Researcher: The target is mitochondrial succinate dehydrogenase assembly factor 2 from Rhabditina: MFSSTPAASTAAEDLDLMRARLLYQSKKRGILENDILIGTFAERYLPKMTQEQLESYDKLINGEHMEWDLFYYMSGRKEPPADVANSSAFKLIKAFVDKKQFAGDSEAK

The starting nanobody, numbered sequentially like the target, is: QVQLVETGGGLVQPGGSLRLSCTASGFTSDDGFLNWVRQAPGKGLEWLSGIDQETDEIYYADSVKGRFTISRDNAKNTLYLQMNSLQPDDTAVYFCARLELGTYGSIHYYWGQGTQVTVSS

Folding the sequences together gives this model.
């Protein structure tokens, strides 16, 4: 069937395309720590995310927070503000980071 | 006025190959994310591959890794998709899409009109 819809481009972003965009953005953070941490998380989790989780992730990684602040929130070195702490995407990233122990410096002996 | 135009589609037998081209005009920036996307009959969009225009980093969907190759010729403002080992379920309209990131986190996609690829005996 040939679709006559607009080039699938101009309405709300398609979820498959959104996943591709977010993967691209996750690996292009500008600091190596986040390129790796956020990029590795994205490769594993983006294919499994619901639309709501994708929107939460988009807001988190493309919002107003500085890259180093995001790293410190995810690593546990800084208390995240309420909007980050309540983000479903942040909770997933934080669980991923804690399991991988990327924030080892801040842990007790 | 910006424009993307796909060419190279057509009818091909299973196992065959096609090379799609997407020629861009009117864009003033060199820092977009250039993509190939397809839509099979009755289905939604499926992203296939992308290339970061600034760094040349390349991305593939798992479903096409090893069969499809994205490339570009900057001098011709042209994006390519080499498709090998084509099967009937690769039948779709193929679009190129350019993602541009704006200020304050805004995004914009520019789309071509698509080119039909039909894989059938």
């Amino acid at each position: 069937m040939f679709s006559s819809t607009p080039a699938a481009s101009t309405a709300a972003e398609d979820l498959d395309l959104m996943r591709a965009r977010l993967l691209y953005q996750s690996k292009k953070r500008g600091i190596l720590e986040n390129d790796i941490l956020i990029g590795t998380f994205a490769e594993r989790y983006l294919p499994k995310m619901t639309q709501e989780q994708l929107e939460s992730y988009d807001k988190l990684i493309n919002g107003e927070h500085m890259e180093w602040d995001l790293f410190y929130y995810m690593s546990g070195r800084k208390e995240p503000p309420a909007d980050v702490a309540n983000s479903s995407a942040f909770k997933l990233i934080k669980a991923f980071v804690d399991k991988k122990q990327f924030a080892g410096d801040s842990e007790a002996k | 006025q910006v424009q993307l135009v796909e060419t190279g589609g057509g009818l091909v037998q299973p196992g065959g190959s096609l090379r799609l081209s997407c020629t861009a005009s009117g864009f003033t920036s060199d820092d977009g994310f250039l993509n190939w996307v397809r839509q099979a009959p009755g289905k939604g969009l499926e992203w296939l591959s992308g290339i970061d225009q600034e760094t040349d980093e390349i991305y593939y969907a798992d479903s096409v890794k090893g069969r499809f190759t994205i490339s570009r010729d900057n001098a011709k403002n042209t994006l390519y998709l080499q498709m090998n080992s084509l099967q009937p379920d690769d039948t779709a309209v193929y679009f190129c899409a350019r993602l541009e990131l704006g200020t304050y986190g805004s995004i914009h996609y520019y789309w071509g009109q698509g080119t039909q690829v039909t894989v059938s005996s």

Where do they meet?

Modeller: On a largely helical patch. The nanobody's framework residues L45, W47 and W111 cover the area around target L17. In its binding loops, F33 and Y59 rest against target A20, L23 and Y24, while D52 and E54 form salt bridges with target K28. The third loop, CDR3, contacts target E13, L17, R21 and Y24. All structures and binding effects here are predictions, and experiments might disagree.

Researcher: What do F33I, T55E and G105N do together?

Modeller: They give a large predicted loss. F33 in CDR1 lies against target A20 and Y24, while the other two positions only graze the target. The mutant has no reliable pose, so blaming the missing aromatic ring is only an inference.

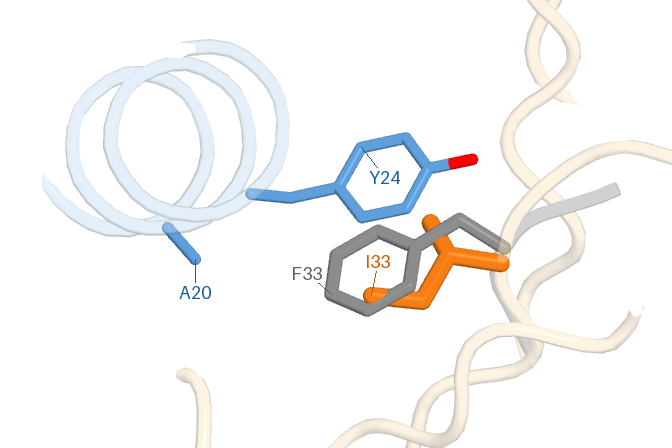
F33I is overlaid on the earlier pose beside target A20 and Y24, with the old side chain gray, the new orange and target residues blue. Each close-up shows one of several predicted models, with close polar atoms joined by dashes; the text goes by what most predictions agree on, which may be fewer bonds.

Researcher: And F33V with D52Q?

Modeller: The predicted effect is strongly negative. Valine offers target Y24 less surface, and glutamine removes the CDR2 charge that pairs with target K28. Either could matter, but the mutant cannot be placed confidently.

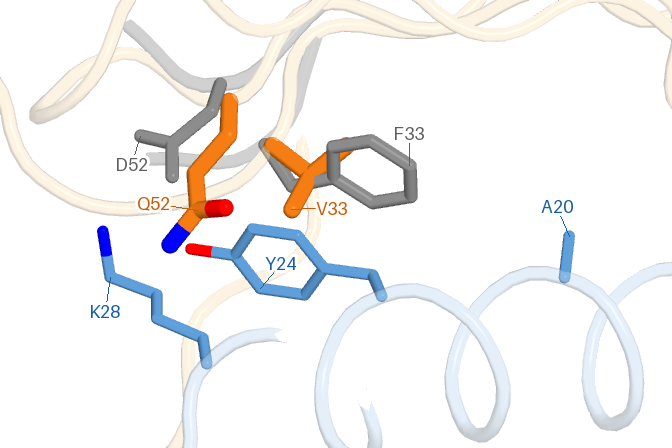
F33V and D52Q are overlaid on the earlier pose near target A20, Y24 and K28.

Researcher: What about I58E, T103Y and I107P?

Modeller: That is a predicted gain, and the mutant becomes the baseline. Binder positions 58 and 103 make no lasting contact before or after. Proline at 107 rests on target R21, as isoleucine does, and the pose shifts. Proline restricts the backbone and may steady CDR3, but no mutation can be credited alone.

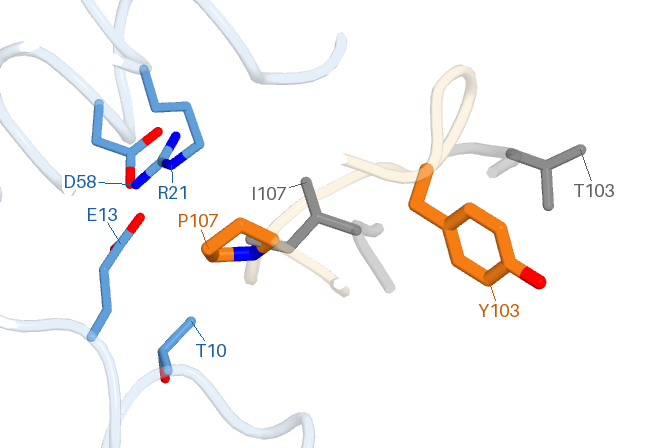
I107P and T103Y appear with target T10, E13, R21 and D58.

Researcher: How do Y59R and P107L fare?

Modeller: They are predicted to be very harmful. Arginine keeps tyrosine's contact with target L23 and pairs with target E43, but sits near the positive target K27. Leucine only brushes target R21, and binder Y109 loses its hydrogen bond to target E13. Repulsion and looser packing may outweigh the new salt bridge.

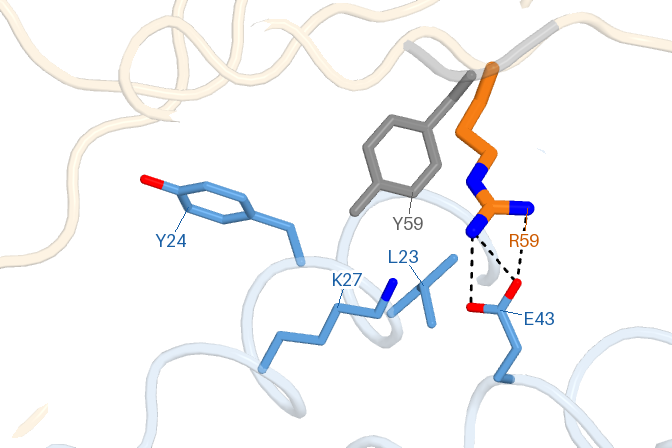
Y59R is shown with target L23, Y24, K27 and E43.

Researcher: What happens with Q53E and E54D in CDR2?

Modeller: The predicted effect is positive, and both join the baseline. Position 53 still makes no steady contact, and the shorter D54 keeps the bridge to target K28. Binder F33 leaves target A20, but V37 gains target L17, L101 gains target R21, and the G105 backbone hydrogen-bonds to target Q25. Extra negative charge or a subtly different seating may be responsible.

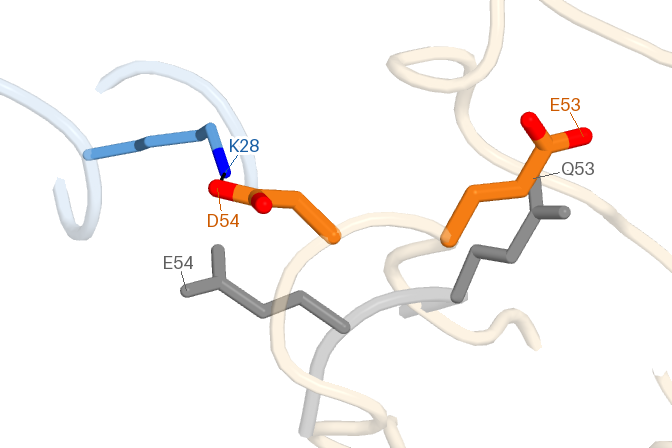
E54D and Q53E appear with target K28.

Researcher: Then D31Y and D52V?

Modeller: A large predicted loss follows. Binder position 31 goes from grazing target Y24 to a backbone hydrogen bond with it. Valine also touches that tyrosine but gives up target K28, and binder W47 loses its backbone hydrogen bond to target D16. The new bond apparently cannot compensate.

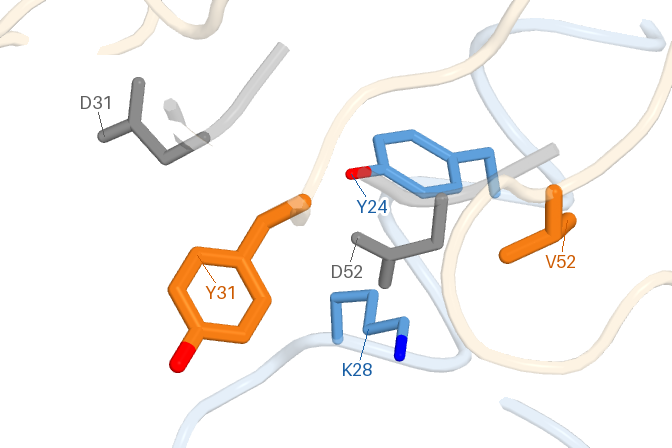
D52V and D31Y are shown with target Y24 and K28.

Researcher: What if Y59K accompanies P107L?

Modeller: That pair is predicted to be very harmful. In the baseline, Y59 spans target L23, Y24 and K27, and P107 meets target R21. An added lysine might repel target K27, though no dependable pose exists to support that.

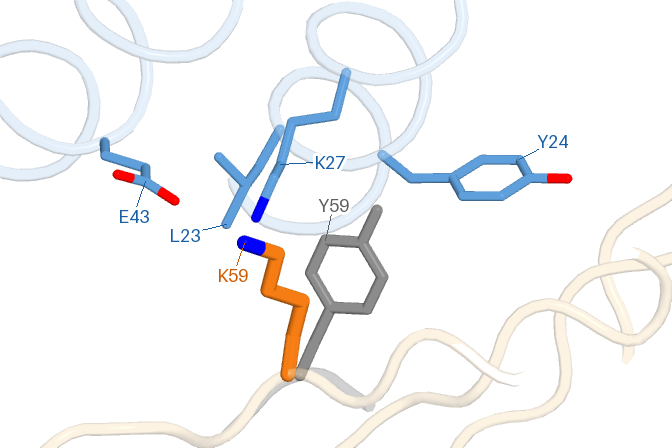
Y59K is overlaid on the earlier pose among target L23, Y24, K27 and E43.

Researcher: How about D52F with E57D?

Modeller: The predicted effect is strongly negative. Phenylalanine touches target Y24, K27 and K28 but cannot replace aspartate's salt bridge. Shortening binder E57 breaks its bridge to target K27, and the pose moves. These lysines seem to favor charge partners over added bulk.

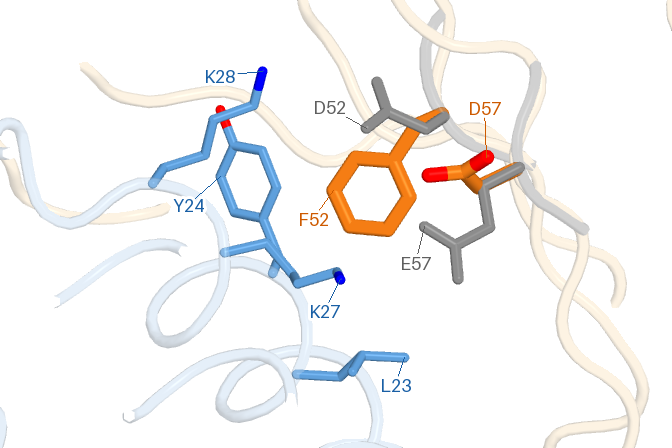
D52F and E57D appear with target L23, Y24, K27 and K28, the old binder overlaid on the new pose.

Researcher: And D54E, Y59D and L99K?

Modeller: They bring a large predicted loss, with no trustworthy pose. Either acid at 54 can pair with target K28, so suspicion falls on removing the binder's Y59 ring and on replacing L99, which lies against target R21, with a like-charged lysine.

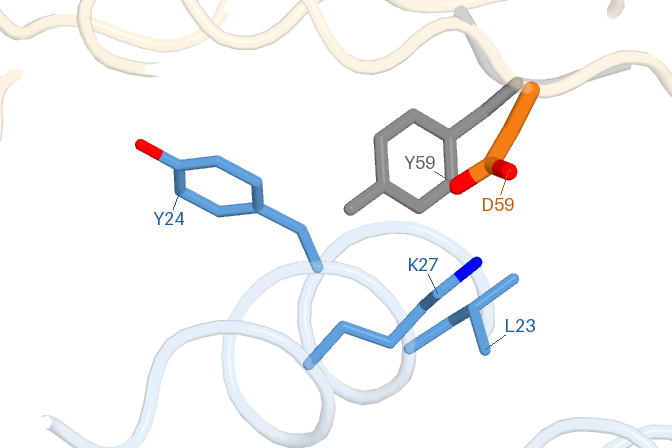
Y59D is overlaid on the earlier pose beside target L23, Y24 and K27.

Researcher: What do F33Y, E57R and Y109E give?

Modeller: The predicted loss is large, and the placement is uncertain. F33Y adds a hydroxyl near target Y24, and E57R reverses the charge facing target K27. Y109E puts an acid where tyrosine hydrogen-bonds to target E13 and covers L17. Repulsion at both charged sites is plausible.

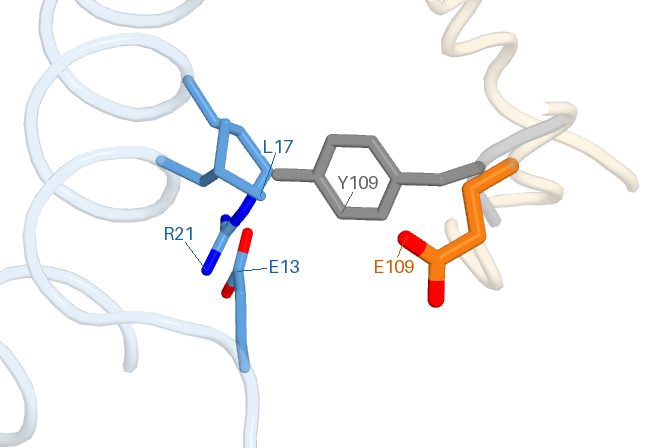
Y109E is overlaid on the earlier pose near target E13, L17 and R21.

Researcher: What about L101R and G105E in CDR3?

Modeller: They are predicted to be harmful, though less so than the other losses so far. Leucine nestles against target R21, Y24 and Q25, whereas arginine lies against the like-charged target K28. Position 105 loses its backbone hydrogen bond to target Q25 and merely skims N62. Both changes probably loosen the loop's fit.

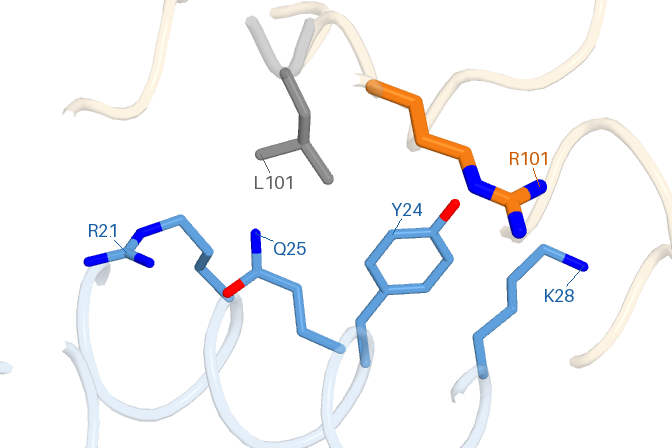
L101R is shown with target R21, Y24, Q25 and K28.

Researcher: How do D52N, D54R and Y104E compare?

Modeller: Their predicted effect is strongly negative. Both CDR2 bridges to target K28 disappear, and position 104 nearly loses contact with target E64. Binder D31 picks up a bridge to that lysine, apparently too little to compensate, as framework contacts also drop away.

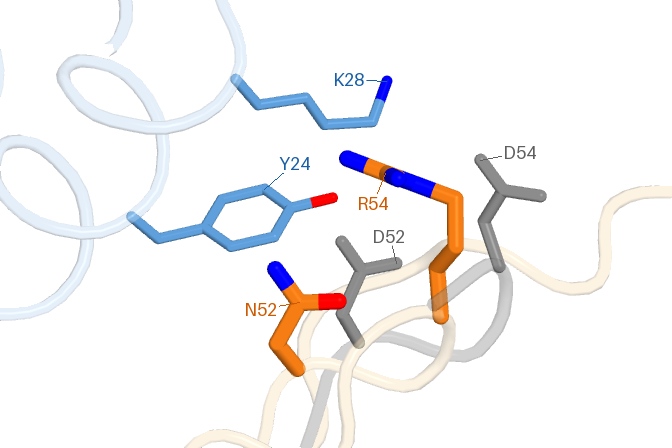
D52N and D54R appear with target Y24 and K28.

Researcher: Suppose E53Q and P107I restore two starting residues?

Modeller: That is a large predicted loss. Position 53 remains without steady contact, and isoleucine touches target E13 as well as R21. Yet binder V37 and L45 lose target L17 and P6, and W47 loses its hydrogen bond to target D16. This suggests an indirect effect on how the framework sits.

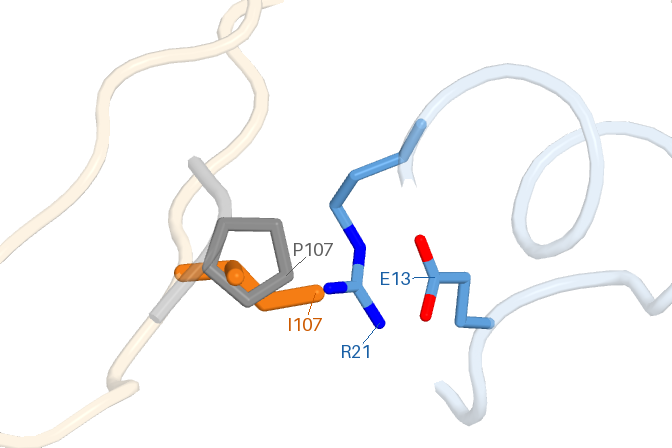
P107I is shown with target E13 and R21.

Researcher: And P107I with D54E and L99I?

Modeller: The combination is predicted to be very harmful. The bridge to target K28 and both contacts with target R21 survive, so local contacts do not explain it. The pose shifts, however, and binder V37, L45 and L101 lose contacts, consistent with a shaping role for proline.

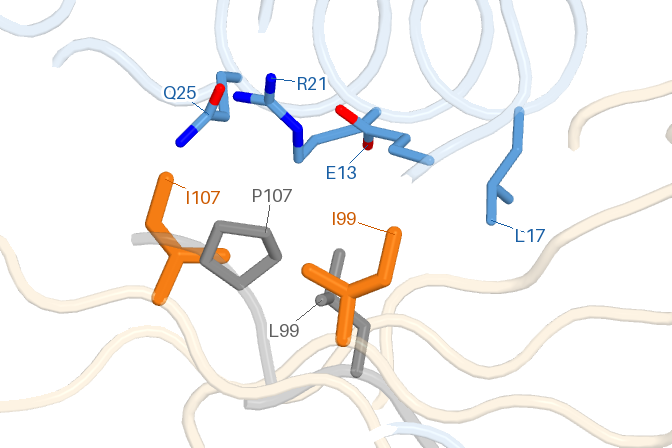
P107I and L99I appear with target E13, L17, R21 and Q25.

Researcher: What comes of G32P with L101D?

Modeller: A large predicted loss. Binder position 32 hardly reaches target Y24 either way. Aspartate gives up leucine's contacts with target R21, Y24 and Q25, and the pose changes. With neither charge faring well at 101, hydrophobic packing is the likely requirement, although proline may also distort CDR1.

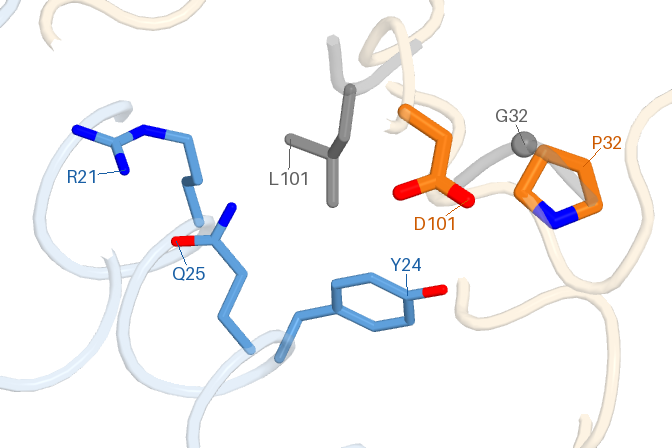
L101D and G32P are shown with target R21, Y24 and Q25.

Researcher: How does Y59K do with Y109L?

Modeller: The predicted effect is strongly negative, and no convincing pose emerges. The mutant lacks both the ring against target L23, Y24 and K27 and the tyrosine that hydrogen-bonds to target E13. Their shares cannot be separated.

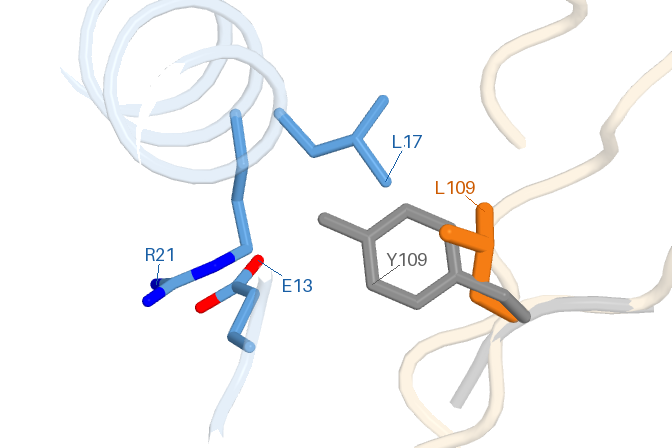
Y109L is overlaid on the earlier pose beside target E13, L17 and R21.

Researcher: And G32A with Y109R?

Modeller: These are predicted to be very harmful. Alanine, like glycine, only grazes target Y24. Arginine forms a salt bridge with target E13, but abandons tyrosine's packing on target L17 and approaches the positive R21. Binder V37 also loses target L17, so the bridge seems a poor trade.

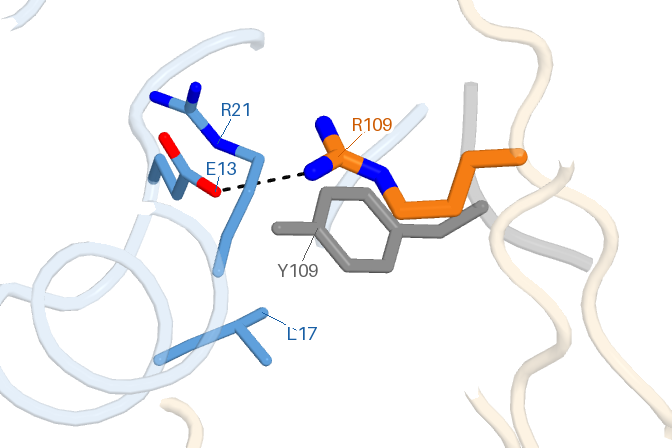
Y109R appears with target E13, L17 and R21.

Researcher: Which design is best overall?

Modeller: The baseline carrying Q53E, E54D, I58E, T103Y and I107P, a large predicted gain over the start with a confidently modelled interface: QVQLVETGGGLVQPGGSLRLSCTASGFTSDDGFLNWVRQAPGKGLEWLSGIDEDTDEEYYADSVKGRFTISRDNAKNTLYLQMNSLQPDDTAVYFCARLELGYYGSPHYYWGQGTQVTVSS

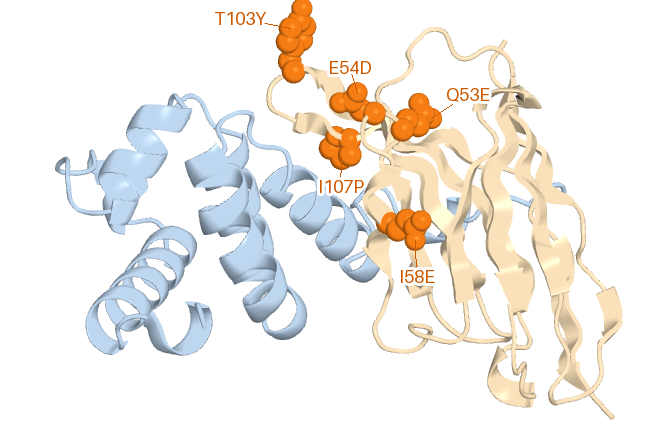
The whole final complex shows the target in pale blue and the binder in pale orange, with side chains changed from the start as orange spheres.

Researcher: What does this target want from a binder?

Modeller: The predictions favor a hydrophobic face with an acidic edge. Binder V37, W47, Y109 and W111 gather around target L17, while L45 and F95 meet target P6. Aromatic F33 and Y59 contact target Y24, and nonpolar L99, L101 and P107 rest on target R21. At the edge, binder D52 and D54 pair with target K28, and E57 reaches target K27. Hydrogen bonds link binder W47, G105 and Y109 to target D16, Q25 and E13, respectively.

They disfavor positive charges near target R21, K27 and K28, removal of the binder's contacting acids or rings, a charge at 101, and replacement of P107. Every mutant combines mutations, so these preferences remain inferences. A new local contact is repeatedly predicted to be insufficient when packing elsewhere is lost.